Engineer: A tryptophan on a helix of Bacteroides galactokinase marks the site for this 82-residue minibinder.

The target sequence is MPDFEIGIFFSGLTRSLVNSDYNLRVYECKTAAWNILAYADQPLKTFDKTFLRDIPKESFEKTRDIMPARFSRRAEHFYSEYRRVRQGVTAWETGNLQLFGKLSFDSCESSIHNYECGSPELIAIYNIMHKLSGVYGGRFSGAGFKGAVIALVDPAYKESIEAEVTRQYLAQFPEYEMTFKTYWVKPDDGARFIEN

The starting binder is MDILEFLEELAKKNGDIEVLASFDPGEDSPSGVKRAIVIRVGNKPVMLNVKKRVFSIEYDNKEDFEKLIEALKEFGPEVEEF

The predicted pose of the binder on its target:
């Protein structure tokens, strides 16, 4: 596996309030699942028991162009993200950092455009970061980081990446000058991606 | 009468309409949605997003939802259709 470091770019949003449409997206995914069943002439369940995870991808493929586009985008994200996670595990286990990085970019693009999630702050950091030389991959975190973007970087570019993300982000969001923060984690430090 | 009460009454009078779910995303939702209501018309669901002064609804086939849309337009707020 190539040498790499992980950058963590906190947007600076410090309030505990979650400013997200998380539950709206959950209901949109359930509505997408209902649409697939209805348009494929399949037996309907009660809404509370209707989930994309119970519907074969093939049923979505047959119906994706004949249901409302928003629900098709939610389903597209669900099925493609499932595939990307499985491919990502394989890429990581085989040391293919380039493929793993690309899958993370594709995941973030789908999160932004198909699932329509991410705060303006996170999307801005991502849009700056993914264009920079030396960034293998990255996406904003949904795993309990309040307003963080995770980047997988070539250590040779670490300083230029941090400087340019900081410059562009704070030009766009000067209100976070005091709370925007970057942390770096090295794999050999036992950053312990699997410990705590 | 709020929109959820209105839709429940509409469903009582129209056997092919049913309110399946509703929830409130919150005041500081980035999308501006104050309430989302999932409604079945016949065998097809649609989501109604209630914003400050606007109902937002997206459908693939207008004919499937005409009765619902007409009722929403009579209720009051502007109806944005997609």
């Amino acid at each position: 596996m190539p040498d790499f470091e992980i950058g963590i770019f906190f947007s600076g949003l410090t309030r505990s309030l979650v400013n997200s449409d998380y539950n709206l997206r959950v209901y949109e995914c359930k509505t997408a699942a209902w649409n697939i069943l209805a348009y494929a002439d399949q037996p309907l369940k009660t809404f509370d028991k209707t989930f994309l995870r119970d519907i074969p991808k093939e049923s979505f493929e047959k119906t994706r162009d004949i249901m409302p586009a928003r629900f098709s985008r939610r389903a597209e994200h669900f099925y493609s993200e499932y595939r990307r996670v499985r491919q990502g595990v394989t890429a990581w286990e085989t040391g293919n950092l380039q493929l793993f990085g690309k899958l993370s970019f594709d995941s973030c693009e789908s999160s932004i455009h198909n699932y329509e999630c991410g705060s303006p702050e996170l999307i801005a950091i991502y849009n700056i970061m993914h264009k920079l030389s030396g960034v293998y991959g990255g996406r904003f975190s949904g795993a309990g980081f309040k307003g963080a973007v995770i980047a997988l970087v070539d250590p040779a570019y670490k300083e230029s990446i941090e400087a340019e993300v900081t410059r562009q982000y704070l030009a766009q969001f000067p209100e976070y000058e005091m709370t925007f923060k970057t942390y770096w984690v090295k794999p050999d430090d036992g950053a312990r991606f699997i410990e705590n | 009468m709020d929109i959820l009460e209105f839709l429940e009454e509409l469903a009582k009078k129209n056997g092919d309409i049913e309110v399946l779910a509703s929830f409130d995303p919150g005041e500081d939702s980035p999308s501006g949605v104050k309430r989302a209501i999932v409604i079945r018309v016949g065998n097809k669901p649609v989501m109604l997003n209630v914003k400050k002064r606007v109902f937002s609804i997206e459908y693939d086939n207008k004919e499937d939802f005409e009765k619902l849309i007409e009722a929403l337009k009579e209720f009051g707020p502007e109806v944005e259709e997609f």

Analyst: That is the target's Trp34, on a mostly helical surface met by the binder's strands and loops. All structures and binding effects here are computed, not measured. Each round is compared with the working design, the best so far.

Engineer: How does binding shift, if at all, with S31V?

Analyst: It is predicted to shift downward. The binder's loop residue Ser31 hydrogen-bonds to the target's Asp21 through both side chain and backbone. Valine has no hydroxyl to offer the carboxylate, which may be why the variant finds no reliable pose.

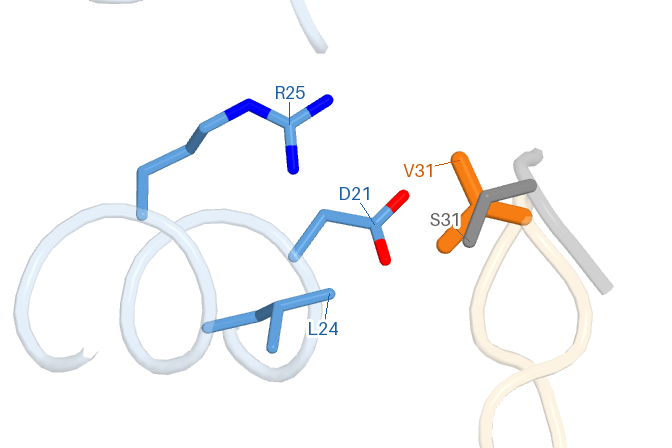
S31V near the target's Asp21, Leu24 and Arg25, with the old side chain gray, the new one orange and target residues blue. Here and below, any dashes link polar atoms that lie close in one sampled model; only those that persist from model to model count as bonds in the text.

Engineer: Does E58F leave binding unchanged?

Analyst: No, predicted binding goes down. Glu58, on the binder's fourth strand, forms a salt bridge with the target's Arg70, hydrogen-bonds to the backbone of Ala69 and Arg70, and rests against Pro68. Phenylalanine can make none of those polar bonds, and its placement is uncertain.

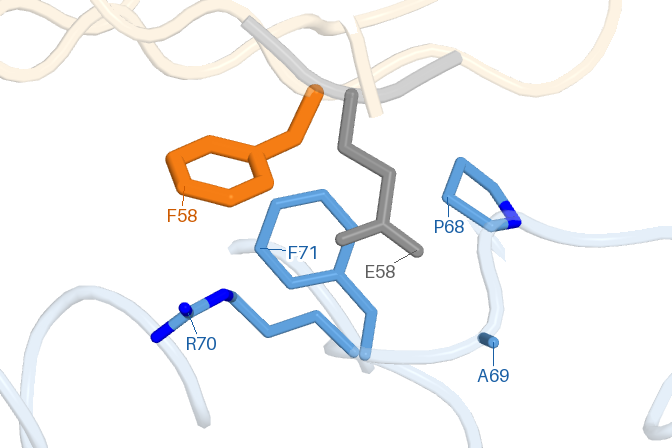
E58F beside the target's Pro68, Ala69, Arg70 and Phe71.

Engineer: With L20I, is binding tightened or loosened?

Analyst: Seemingly neither, in the prediction. On the binder's first strand, isoleucine lies against the target's Trp34 and Phe47 just as leucine does, so either hydrophobic shape appears to serve. Leu20 stays.

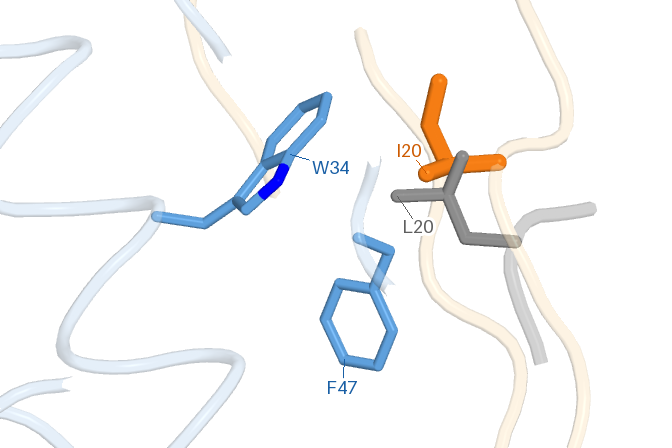
L20I with the target's Trp34 and Phe47.

Engineer: Were the binder to carry E58Y, how would it fare?

Analyst: Likely worse than the working design, with no dependable modelled complex. Tyrosine has a hydroxyl, but at the far end of a rigid ring, probably ill placed for the target backbone that glutamate reaches.

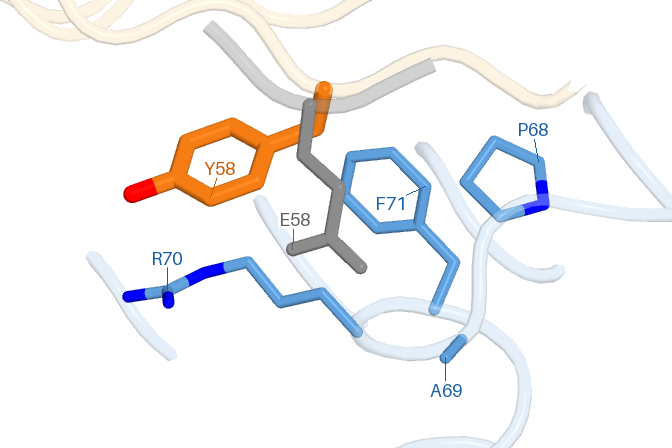
E58Y near the target's Pro68, Ala69, Arg70 and Phe71.

Engineer: True or false: S29F with N43D changes binding very little.

Analyst: False; predicted binding deteriorates, and the pose becomes doubtful. Both are binder loop positions: Ser29 hydrogen-bonds to the target's Asp21, while Asn43 only grazes Trp34, Ala38 and Leu44. Losing the hydroxyl or adding a charge by that nonpolar patch could each be responsible.

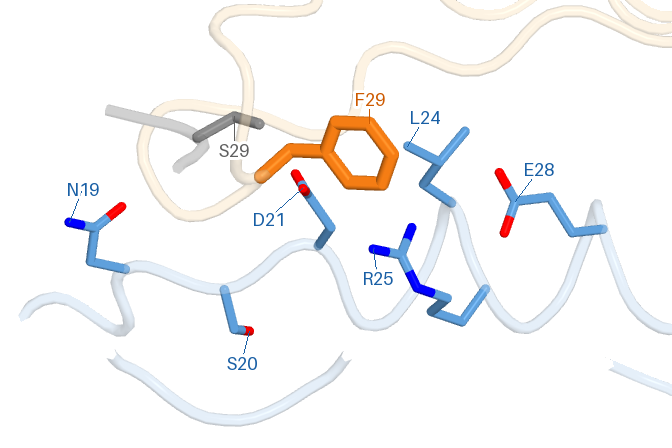
S29F, overlaid on the earlier pose, near the target's Asn19, Ser20 and Asp21.

Engineer: True or false: the L20G variant binds less tightly than the working design.

Analyst: False; predicted binding is roughly equal. Glycine hardly reaches the target's Trp34 and Phe47, but the binder's Val38 now meets Trp34 and its Arg40 meets Leu44, perhaps compensating. The substitution is not kept.

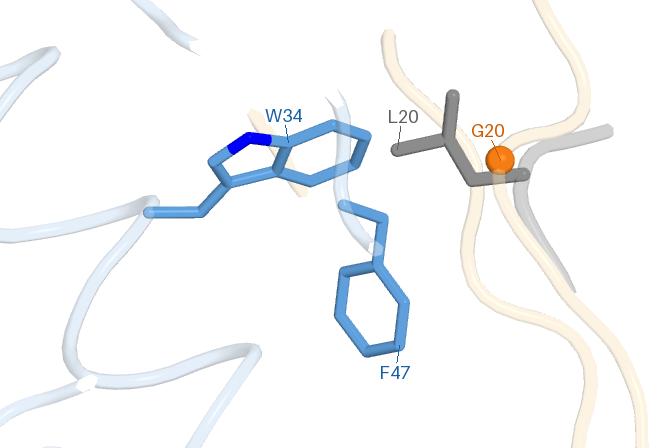
L20G with the target's Trp34 and Phe47.

Engineer: Which way does binding move with R40Y?

Analyst: Downward, by prediction. Arg40, on the binder's second strand, lies against the target's Trp34. Tyrosine might seem a fair partner for an indole, yet no convincing pose emerges. Arginine's flexibility or charge may matter, though the contacts don't settle it.

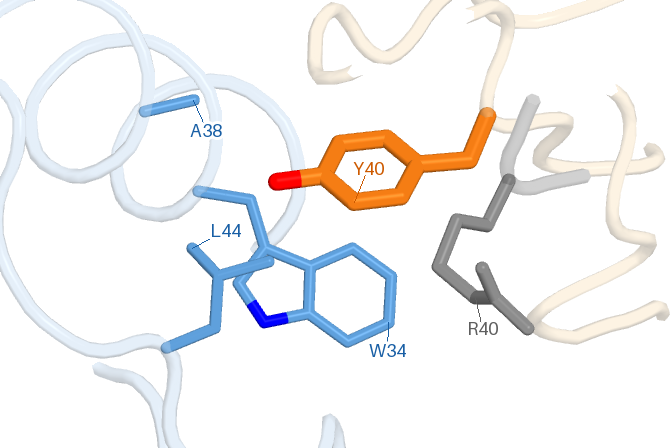
R40Y near the target's Trp34, Ala38 and Leu44.

Engineer: Do V33A and E58Q together leave binding unchanged?

Analyst: No, expected binding goes down, and the docking is unreliable. Alanine shortens the binder loop side chain that touches the target's Leu24. Glutamine gives up the charge facing Arg70 but can still hydrogen-bond. This round cannot separate the two effects.

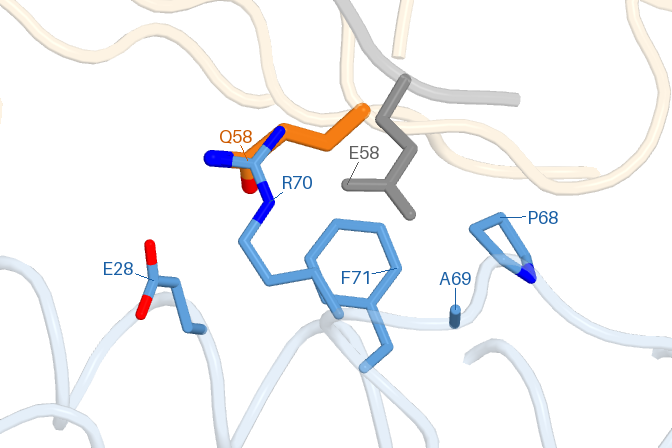
E58Q, overlaid on the earlier pose, near the target's Pro68, Ala69 and Arg70.

Engineer: With P45K and N49Q, is binding tightened or loosened?

Analyst: Loosened, by the look of the prediction, which yields no clear pose. On the binder's third strand, Pro45 nestles against the target's Thr31, Trp34 and Asn35, while Asn49 just brushes Leu24 and Arg70. A long, charged lysine may not fit proline's niche, but neither substitution appears alone.

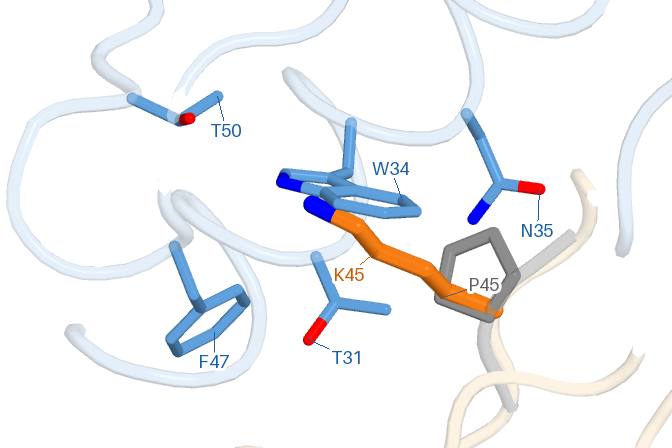
P45K, overlaid on the earlier pose, near the target's Thr31, Trp34 and Asn35.

Engineer: How would a binder carrying V33L fare?

Analyst: Likely worse than the working design, and the model cannot place it with confidence. Leucine is hydrophobic like valine, so its extra length or different branching may be what sits badly against the target's Leu24.

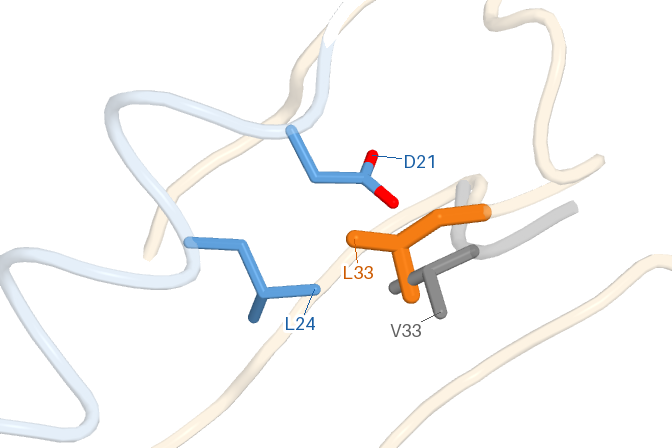
V33L, overlaid on the earlier pose, near the target's Asp21 and Leu24.

Engineer: True or false: M47V changes binding very little.

Analyst: False; computed binding deteriorates, leaving the arrangement uncertain. From the binder's third strand, Met47 reaches the target's Tyr27, Glu28 and Phe71. Valine is probably too short to span them as the flexible methionine does.

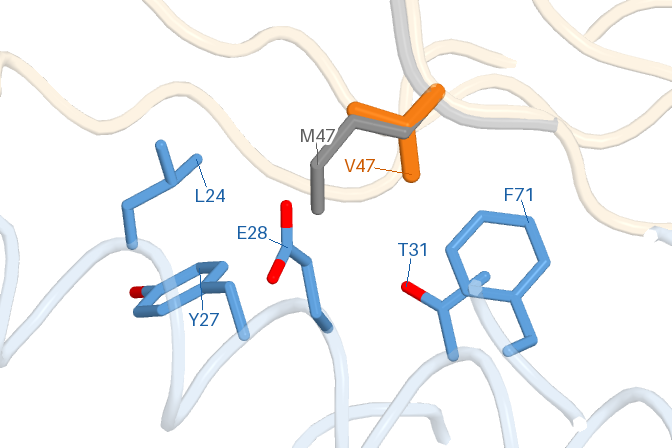
M47V, overlaid on the earlier pose, near the target's Tyr27, Glu28 and Phe71.

Engineer: True or false: the F23V variant binds less tightly than the working design.

Analyst: False; it is predicted to bind more tightly. Phe23, on the binder's first strand, contacts the target's Asn23, Leu24 and Tyr27. Valine keeps Asn23 and Tyr27 but drops Leu24, and the binder's Pro30 leaves the target's Asn19. Those losses don't explain a gain, though valine does suit strands and may sit more easily against the helix. F23V joins the working design.

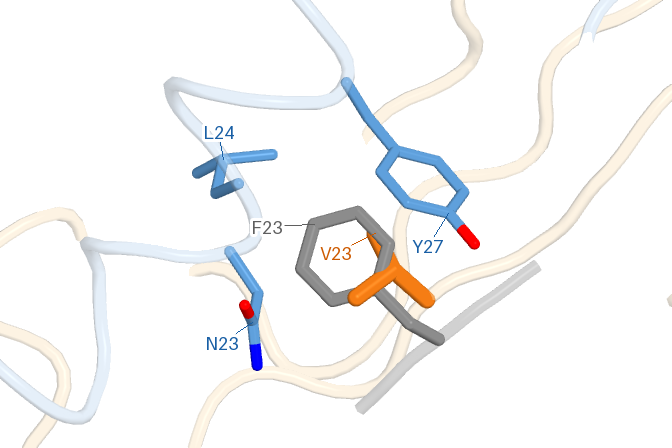
F23V with the target's Asn23, Leu24 and Tyr27.

Engineer: How does binding shift with D60N?

Analyst: It shifts sharply upward in the prediction. In the working design, the binder's loop residue Asp60 hydrogen-bonds to the target's Tyr39 and touches Met67. Asparagine instead bonds to the backbone of Ile66 and lies against both Ile66 and Met67. Its amide can donate a hydrogen bond to a backbone carbonyl, as aspartate cannot, and a neutral group plausibly suits these nonpolar neighbours. D60N is carried forward.

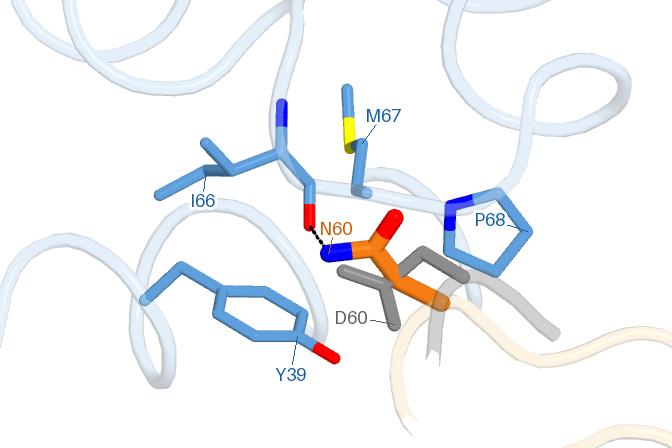
D60N with the target's Tyr39, Ile66, Met67 and Pro68.

Engineer: Do P25L and P45A together leave binding unchanged?

Analyst: No, predicted binding goes up. The binder's loop residue Pro25 touches only the target's Leu24. Leucine adds Ser20 and Asn23, plus a backbone hydrogen bond to Ser20, perhaps helped by the backbone NH that proline lacks. Ala45 keeps the target's Trp34, gives up Thr31 and bonds to Asn35 through backbone.

Elsewhere, the binder's Asn43 gains a backbone bond to Trp34 and its Val38 reaches Thr31, while its Ser29 loses the bond to Asp21. Both substitutions are kept, and the credit belongs to the pair.

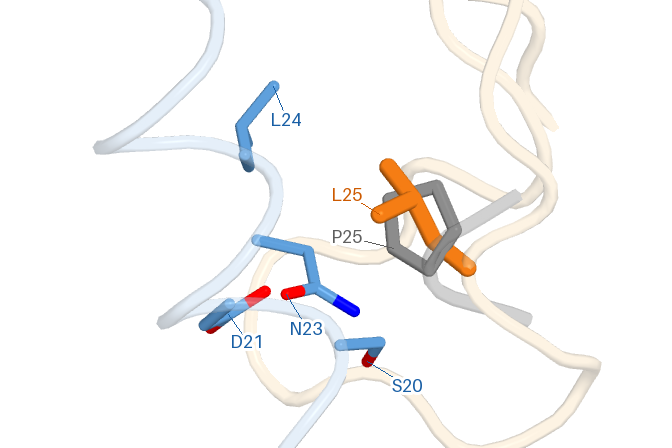
P25L with the target's Ser20, Asp21, Asn23 and Leu24.

Engineer: With N43L and A45Y, is binding tightened or loosened?

Analyst: Greatly loosened, by the look of the prediction, with no trustworthy pose. The binder's Asn43 and Ala45 sit close enough to the target helix for backbone bonds to Trp34 and Asn35. A bulky tyrosine could force them away, although leucine may share the blame.

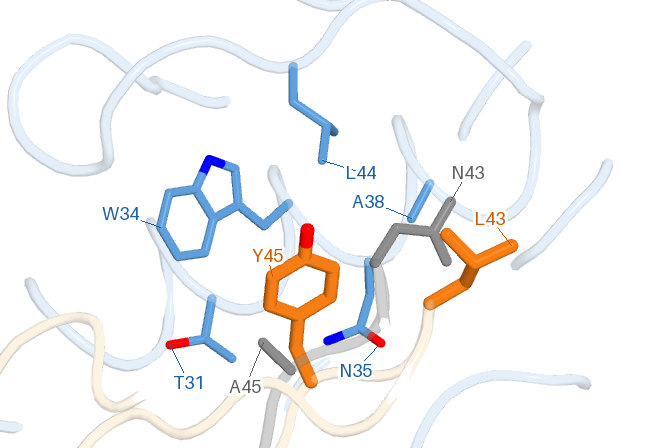
A45Y and N43L near the target's Thr31, Trp34, Asn35 and Ala38.

Engineer: Were the binder to carry L25I and E58Q, how would it fare?

Analyst: Likely on par with the working design, so neither is adopted. Ile25 retains the target's Asn23 and Leu24 but loses Ser20. Gln58 forfeits the salt bridge with Arg70, yet keeps the backbone bonds to Ala69 and Arg70 and touches Pro68. Those bonds may therefore matter more than the charge. That casts suspicion on V33A in the earlier pairing, though the surrounding design has changed.

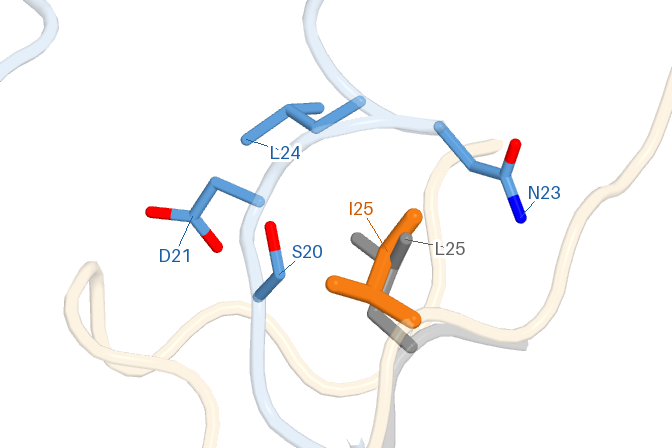
L25I with the target's Ser20, Asp21, Asn23 and Leu24.

Engineer: Which design is best overall?

Analyst: The one carrying F23V, P25L, P45A and D60N. It is predicted to bind far better than the start, with a confidently modelled interface.

Its sequence is MDILEFLEELAKKNGDIEVLASVDLGEDSPSGVKRAIVIRVGNKAVMLNVKKRVFSIEYNNKEDFEKLIEALKEFGPEVEEF

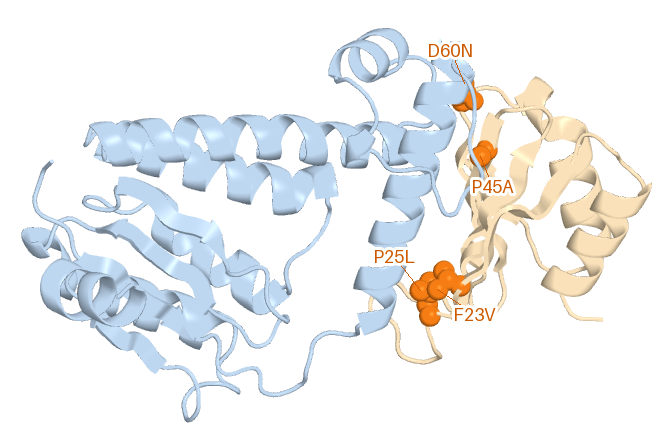
The final complex, with the target pale blue, the binder pale orange and side chains that differ from the start as orange spheres.

Engineer: What does this target want from a binder?

Analyst: The predictions favor compact polar groups at both ends of the site. At one end, the binder's Ser31 bonds to the target's Asp21. At the other, the binder's Asn60 bonds to the target's Ile66 backbone and, in the final model, Tyr39, while glutamate or perhaps glutamine at binder position 58 meets the backbone of Ala69 and Arg70.

Between them, the predictions favor nonpolar binder side chains sized to the helices: valine at 23 and 33, long methionine at 47, and leucine at 25 paired with alanine at 45. Binder position 20 is forgiving. They disfavor aromatic rings at 40 and 58, valine at 31 or 47, leucine at 33 and, on evidence from paired substitutions only, large side chains at 45 beside the target's Trp34.